Client: Which surface does my nanobody cover on its target, a pyrin domain-containing protein from Catarrhini?

Target sequence: MTSPQLEWTLQTLLEQLNEDELKSFKSLLRALPLEDVLQQTRWSEVEEADGKKLAEILIHTSSENWIRSATVTVLEEMNLTELCKMAKAEMLVRPPP

Starting nanobody: QVQLVEYGGGSVQAGGYLRLSCVASGSSDSSLASGWYRQAPGKERELVASIFRSGTTFYADSVKGRFTISRDNAKNTVYLQMNSLKPEDTAVYYCAAIFPHSPDDFYWGQGTQVTVSS

Computed backbone of the complex, before any changes:
Amino acid sequence: MTSPQLEWTLQTLLEQLNEDELKSFKSLLRALPLEDVLQQTRWSEVEEADGKKLAEILIHTSSENWIRSATVTVLEEMNLTELCKMAKAEMLVRPPP
Amino acid sequence: QVQLVEYGGGSVQAGGYLRLSCVASGSSDSSLASGWYRQAPGKERELVASIFRSGTTFYADSVKGRFTISRDNAKNTVYLQMNSLKPEDTAVYYCAAIFPHSPDDFYWGQGTQVTVSS
């Protein structure tokens, strides 16, 4: 029951990733502490998910705070600077000082 | 071909310490992320700790304050310092790493046994 705006924003970000970038995004997510519902129920669907499906999986299995933090963290680690700026502007309420 | 080999497992009494090492070979690049996972008998494999290329680290709640992940990029080695060990930490510990341009993206070691007796 997460925000429809967050799901749309996440889908829009993920659909800008090319195939290799989406694969890396998924792999780096796995290196984070996943929330229990995601890990226990739907992680197996992630491997074959496109950006739209991945956004749907995350929204239905994870808290909004986790999704925001994980997305920004992974985009930063991938050095996707412009996408990371967009994610911070559209997903976080207030950037750090 | 990338290979990960774990070292440093063994048996120790509760309250003791161990240091695990994971040596990567067969890759010219640093990992995007590396981590330690563990699996106790009859349980699913769980993340213990991870370290990203930037140096950012994450820990499972059950090990925070007791375990420390670190790396030495010159040696292609990732470490797990395990302090204040408990019998509940008994498991096979697996090293994992993510490298760019990998078909699976995750490479796994074969595991090393850690046994903590009361």

Consultant: A mostly helical patch. Target residues Leu28, Ala31, Leu32 and Pro33 form a nonpolar center, bordered by charged residues such as Lys23, Arg30 and Glu77. Numbering is sequential along each chain, with no antibody scheme. Every structure and binding outcome here is computed, and none comes from measurement.

Client: What does R53P+F58Y do to the starting design, our baseline?

Consultant: Predicted binding is reduced. In the binder's CDR2, Phe58 rests against target Leu32, Pro33 and Thr73, whereas Tyr58 loses Thr73. Position 53 only grazes target Glu77 either way. The added hydroxyl may fit poorly, or proline may constrain the loop.

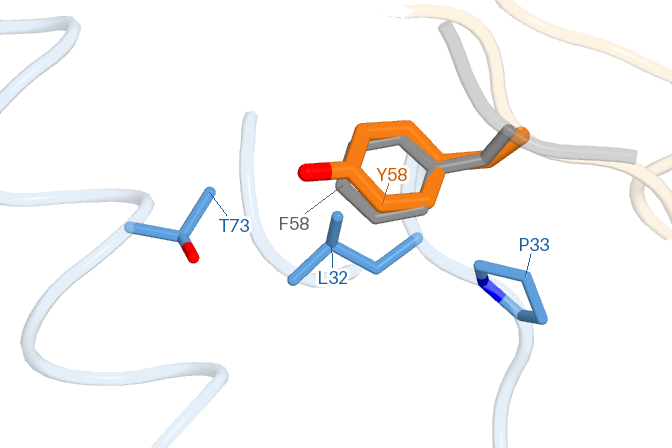
F58Y near target Leu32, Pro33 and Thr73, with the old side chain gray, the new one orange and target residues blue. These views use one predicted model apiece and draw its polar contacts as dashes; the text goes by what most predictions agree on, which may be fewer bonds.

Client: And F52R+F58L?

Consultant: This variant is much less likely to bind, by the model, and has no reliable pose. CDR2's Phe52 normally covers target Leu28, Ala31, Leu32 and Glu77. Replacing it with a charged residue while shrinking Phe58 plausibly dismantles the nonpolar core.

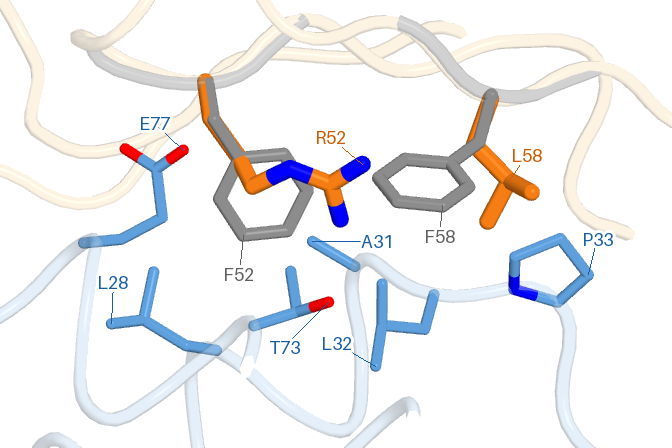
F52R+F58L laid onto the baseline pose, near target Leu28, Ala31, Leu32, Pro33, Thr73 and Glu77.

Client: How about S50T+D105Y?

Consultant: It is predicted to weaken binding greatly. Like serine, CDR2's Thr50 touches target Ala31 and hydrogen-bonds to its backbone. In CDR3, Tyr105 keeps aspartate's contact with target Lys23 and adds a hydrogen bond to Asp20. These contacts don't explain the drop.

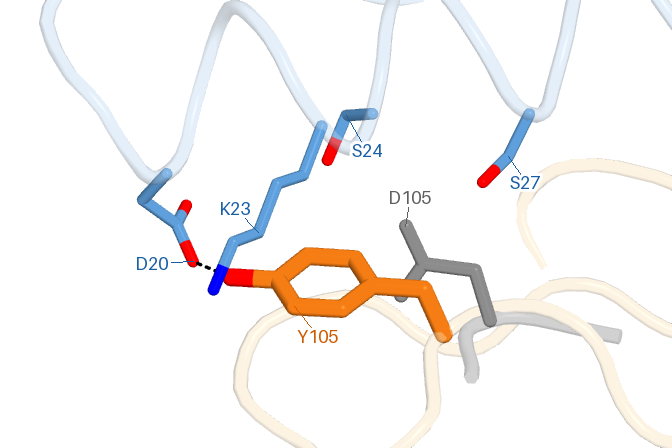
D105Y beside target Asp20, Lys23, Ser24 and Ser27.

Client: What happens with F58I+F106R?

Consultant: Expect it to hurt badly. The binder's Ile58 misses target Thr73. CDR3's Phe106 lies against target Ser27 and Arg30, while Arg106 loses Ser27 and brings a positive charge close to Arg30. Repulsion and thinner packing could both contribute.

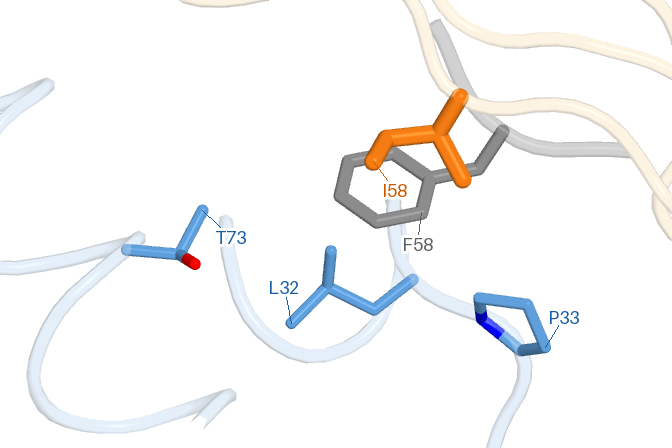
F58I with target Leu32, Pro33 and Thr73.

Client: Where does S31P+T56N leave us?

Consultant: Predicted binding is improved, and this becomes the baseline. CDR2's Thr56 only brushes target Glu77, but Asn56 hydrogen-bonds to it, as an amide readily does with a carboxylate. CDR1 position 31 has no lasting target contact before or after. The new bond is a plausible cause, though proline might also stiffen its loop.

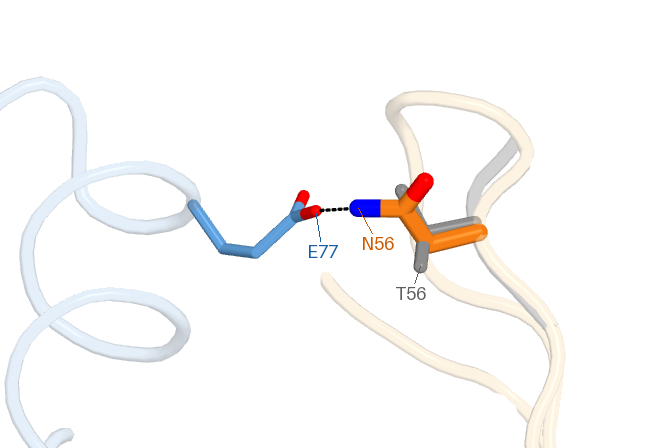
T56N next to target Glu77.

Client: What about A33H+D104Q?

Consultant: That is predicted to destabilize the complex. CDR3's Asp104 forms a salt bridge with target Lys23. Neutral Gln104 still touches that lysine and bonds to Ser27 through backbone, but the bridge is gone. In CDR1, Ala33 skims target Leu28 and Ala31, whereas His33 presses on Ala31, and binder Ser50 loses its packing there. Crowding or the lost charge may be responsible.

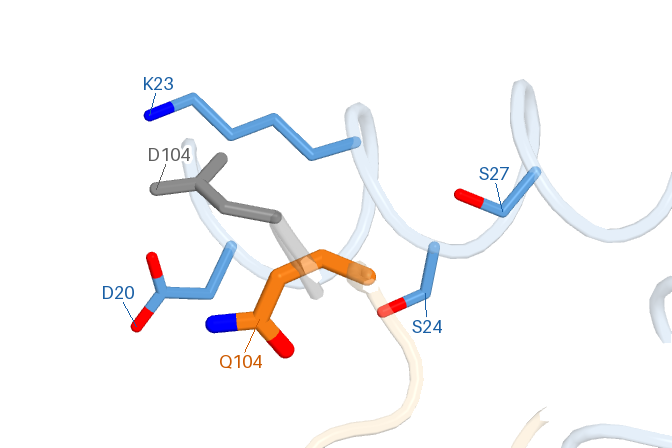
D104Q among target Asp20, Lys23, Ser24 and Ser27.

Client: And F58W+Y59V, both in CDR2?

Consultant: Predicted binding is sharply reduced, with no dependable pose. Tryptophan may be too large for Phe58's place against target Leu32, Pro33 and Thr73. The binder's Tyr59 hardly reaches target Pro33, but it could support the loop in a way valine cannot.

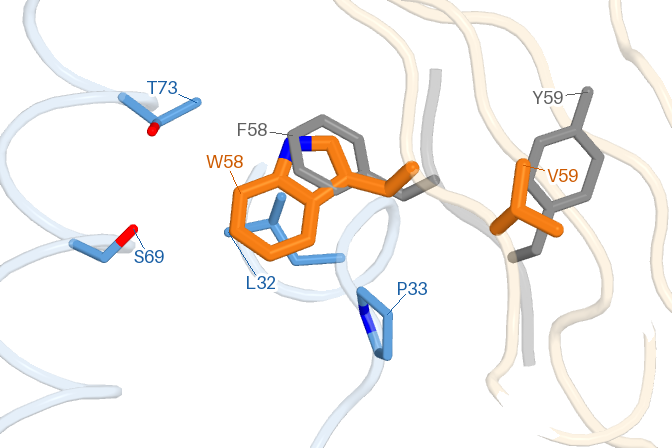
F58W+Y59V near target Leu32, Pro33, Ser69 and Thr73.

Client: How does L32I+S54W fare?

Consultant: It is expected to hurt considerably. CDR2's Ser54 hydrogen-bonds to target Glu77 through both side chain and backbone, while Trp54 makes only glancing contact. CDR1 position 32 touches target Leu28 as either residue. Binder Leu47 gains target Ala31, but Phe52 loses Leu28 and Phe58 loses Thr73, suggesting a disturbed core.

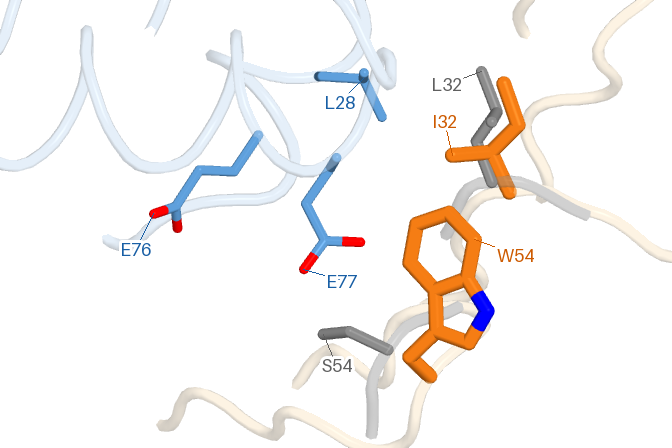
L32I+S54W with target Leu28, Glu76 and Glu77.

Client: What of F52L+S54G?

Consultant: The model makes this far less likely to bind. The binder's Leu52 reaches only target Glu77, giving up Leu28, Ala31 and Leu32. Gly54 keeps the backbone bond to Glu77 but has no hydroxyl to offer. Binder Asn56 also loses its bond, and Ser50 its packing against target Ala31. The smaller residues apparently leave the site underfilled.

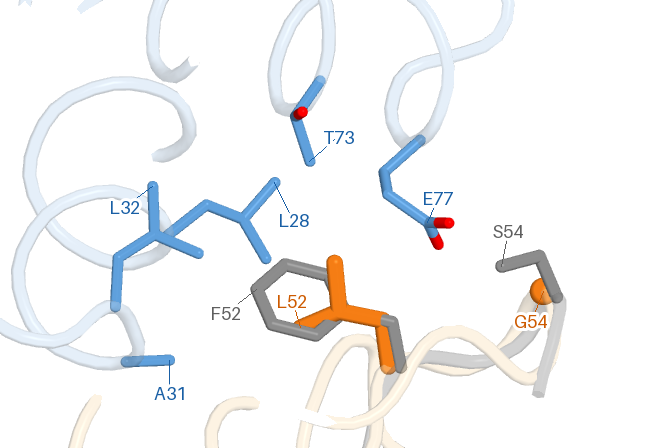
F52L+S54G beside target Leu28, Ala31, Leu32, Thr73 and Glu77.

Client: And L32D+S54Y?

Consultant: It is predicted to destabilize the complex severely. The binder's Leu32 trades contact with target Leu28 for a negative charge near Glu77. Tyr54 leans on Glu77 without serine's hydrogen bonds, and Asn56 loses its bond too. Binder Arg45 and Arg53 gain backbone bonds to target Gln39 and Glu77, respectively, and Asp105 gains contact with Lys23, seemingly without compensating.

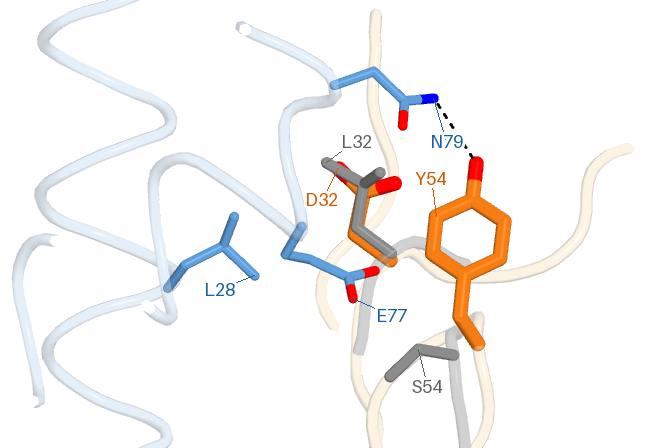
L32D+S54Y near target Leu28, Glu77 and Asn79.

Client: What comes of F99Y+F106M, in CDR3?

Consultant: It is predicted to strengthen binding, so both swaps join the baseline. Met106 keeps phenylalanine's contact with target Arg30 but drops Ser27, and position 99 makes no consistent target contact as either residue. Framework Arg45 gains a backbone hydrogen bond to target Gln39. Flexible, uncharged methionine may suit the arginine's long side chain, but neither swap can be credited alone.

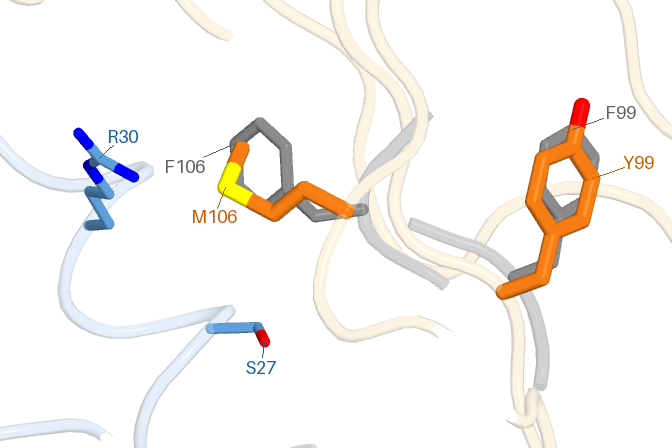
F99Y+F106M with target Ser27 and Arg30.

Client: How about S30I+T57I?

Consultant: Predicted binding is essentially unchanged, so the baseline stays. Neither binder position, in CDR1 and CDR2 respectively, holds a target contact before or after. Elsewhere, binder Asp104 comes near the like-charged target Asp20, and binder Leu32 loses target Leu28, at little apparent cost.

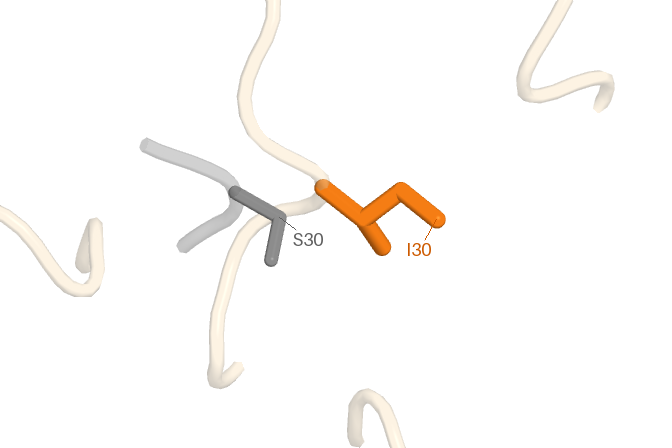
S30I, with no target residue close enough to draw.

Client: And T57I+D104A?

Consultant: This is about as likely to bind as the baseline, by the model, and isn't kept. The binder's Ile57 again has no regular partner. Asp104 only grazes target Lys23 in this baseline, while Ala104 touches Ser24 and bonds to Ser27 through backbone. The charge at 104 therefore seems dispensable here.

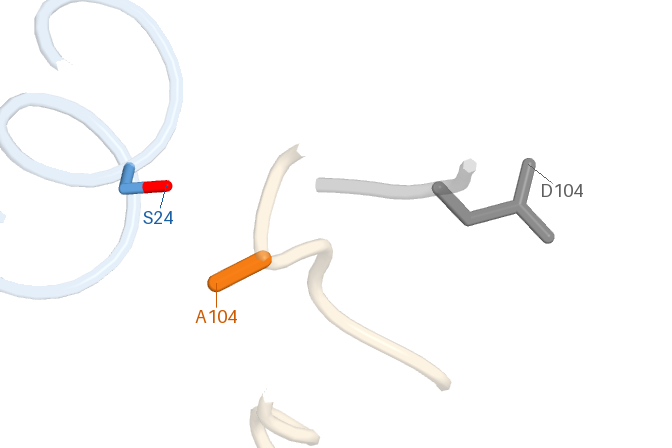
D104A near target Ser24, with the old binder laid onto the new pose.

Client: What does I98R+D105E do?

Consultant: It is predicted to weaken binding drastically, and the pose becomes uncertain. CDR3's Ile98 normally sits against target Ser27 and Leu28, a partly nonpolar spot that may reject arginine. The binder's Asp105 touches target Lys23 and bonds to Ser27 through backbone, but lies near Glu47, so a longer acid might add repulsion.

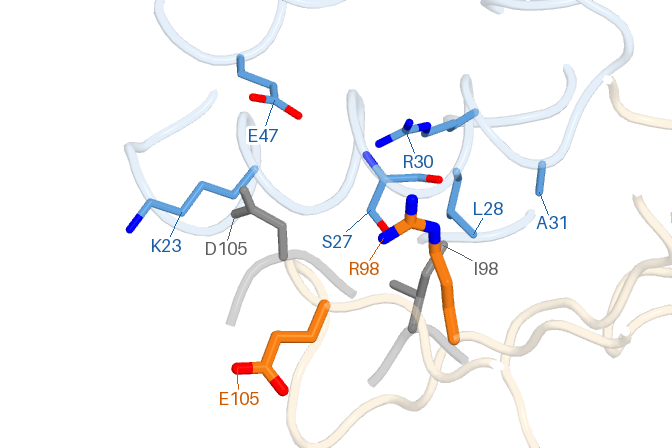
I98R+D105E among target Lys23, Ser27, Leu28, Arg30, Ala31 and Glu47.

Client: What about S50I+N56H?

Consultant: Predicted binding is greatly reduced, with no trustworthy placement. Isoleucine lacks the hydroxyl of binder Ser50, which bonds to target Ala31's backbone, and histidine may not reproduce Asn56's bond to target Glu77. Since the Thr50 variant also fares poorly, position 50 may lack room for branching, though neither swap appears alone.

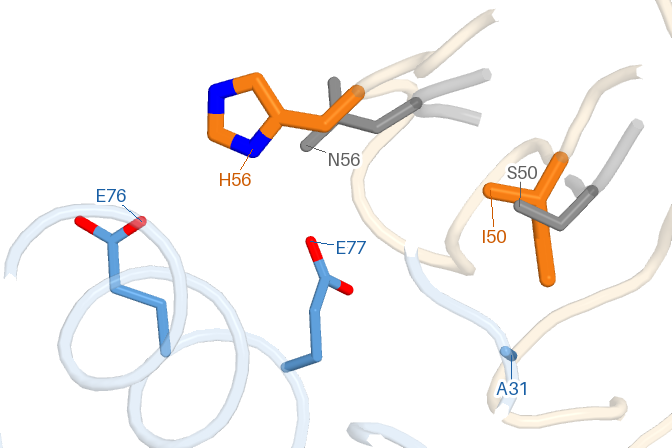
S50I+N56H beside target Ala31, Glu76 and Glu77.

Client: And A33V+S54Y?

Consultant: The pair is expected to hurt substantially. The binder's Tyr54 again replaces hydrogen bonding to target Glu77 with simple contact. Val33 sits more firmly than alanine against target Leu28 and Ala31, but binder Phe52 and Ser50 lose their respective packing there, and Arg45 loses its bond to target Gln39. Valine may be crowding its neighbors.

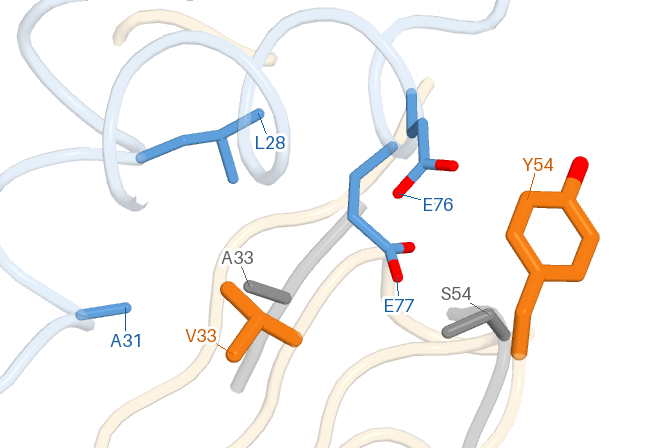
A33V+S54Y with target Leu28, Ala31, Glu76 and Glu77.

Client: How does F58Y+I98R turn out?

Consultant: It is predicted to destabilize the complex markedly. The pose shifts, and the binder's Tyr58 again misses target Thr73. Arg98 keeps target Ser27 but leaves Leu28 and hydrogen-bonds to Ser24, probably because its charge prefers polar surroundings.

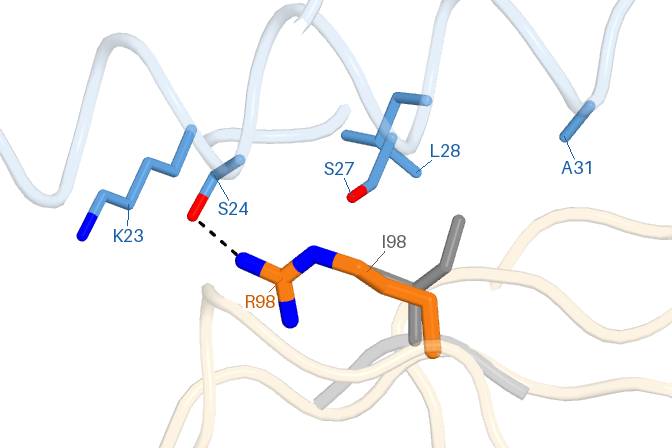
I98R near target Lys23, Ser24, Ser27, Leu28 and Ala31.

Client: Which design comes out best overall?

Consultant: The one carrying S31P+T56N+F99Y+F106M. It is predicted to bind better than the start, with a confidently modelled interface.

Final nanobody: QVQLVEYGGGSVQAGGYLRLSCVASGSSDSPLASGWYRQAPGKERELVASIFRSGNTFYADSVKGRFTISRDNAKNTVYLQMNSLKPEDTAVYYCAAIYPHSPDDMYWGQGTQVTVSS

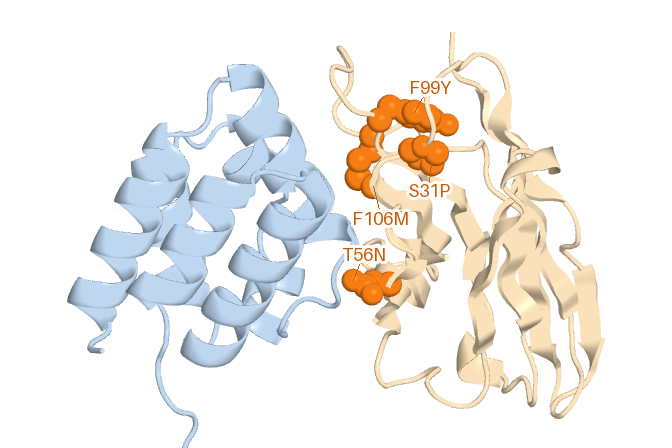
The whole final complex, with the target pale blue, the binder pale orange and side chains that differ from the start as orange spheres.

Client: So what does this target want from a binder?

Consultant: The predictions favor a nonpolar core with polar contacts around it, although paired swaps leave individual contributions uncertain. Binder Phe52 and Phe58, joined by Leu47 and Ile98, cover the target's Leu28, Ala31, Leu32 and Pro33. Every variant replacing either phenylalanine does worse, even with another aromatic ring.

At the edges, the predictions favor small hydrogen-bonding side chains on the binder: Ser50 for target Ala31's backbone, and Ser54 and Asn56 for Glu77. Binder Tyr37 and uncharged Met106 meet target Arg30, while Ser102, Pro103 and Asp105 hold CDR3 against Lys23. Binder positions 30, 57 and 104 look more forgiving.

The modelled results argue against extra bulk at binder positions 33, 50, 54 and 105, arginine at 52 or 98, and new like charges facing target Arg30 or Glu77.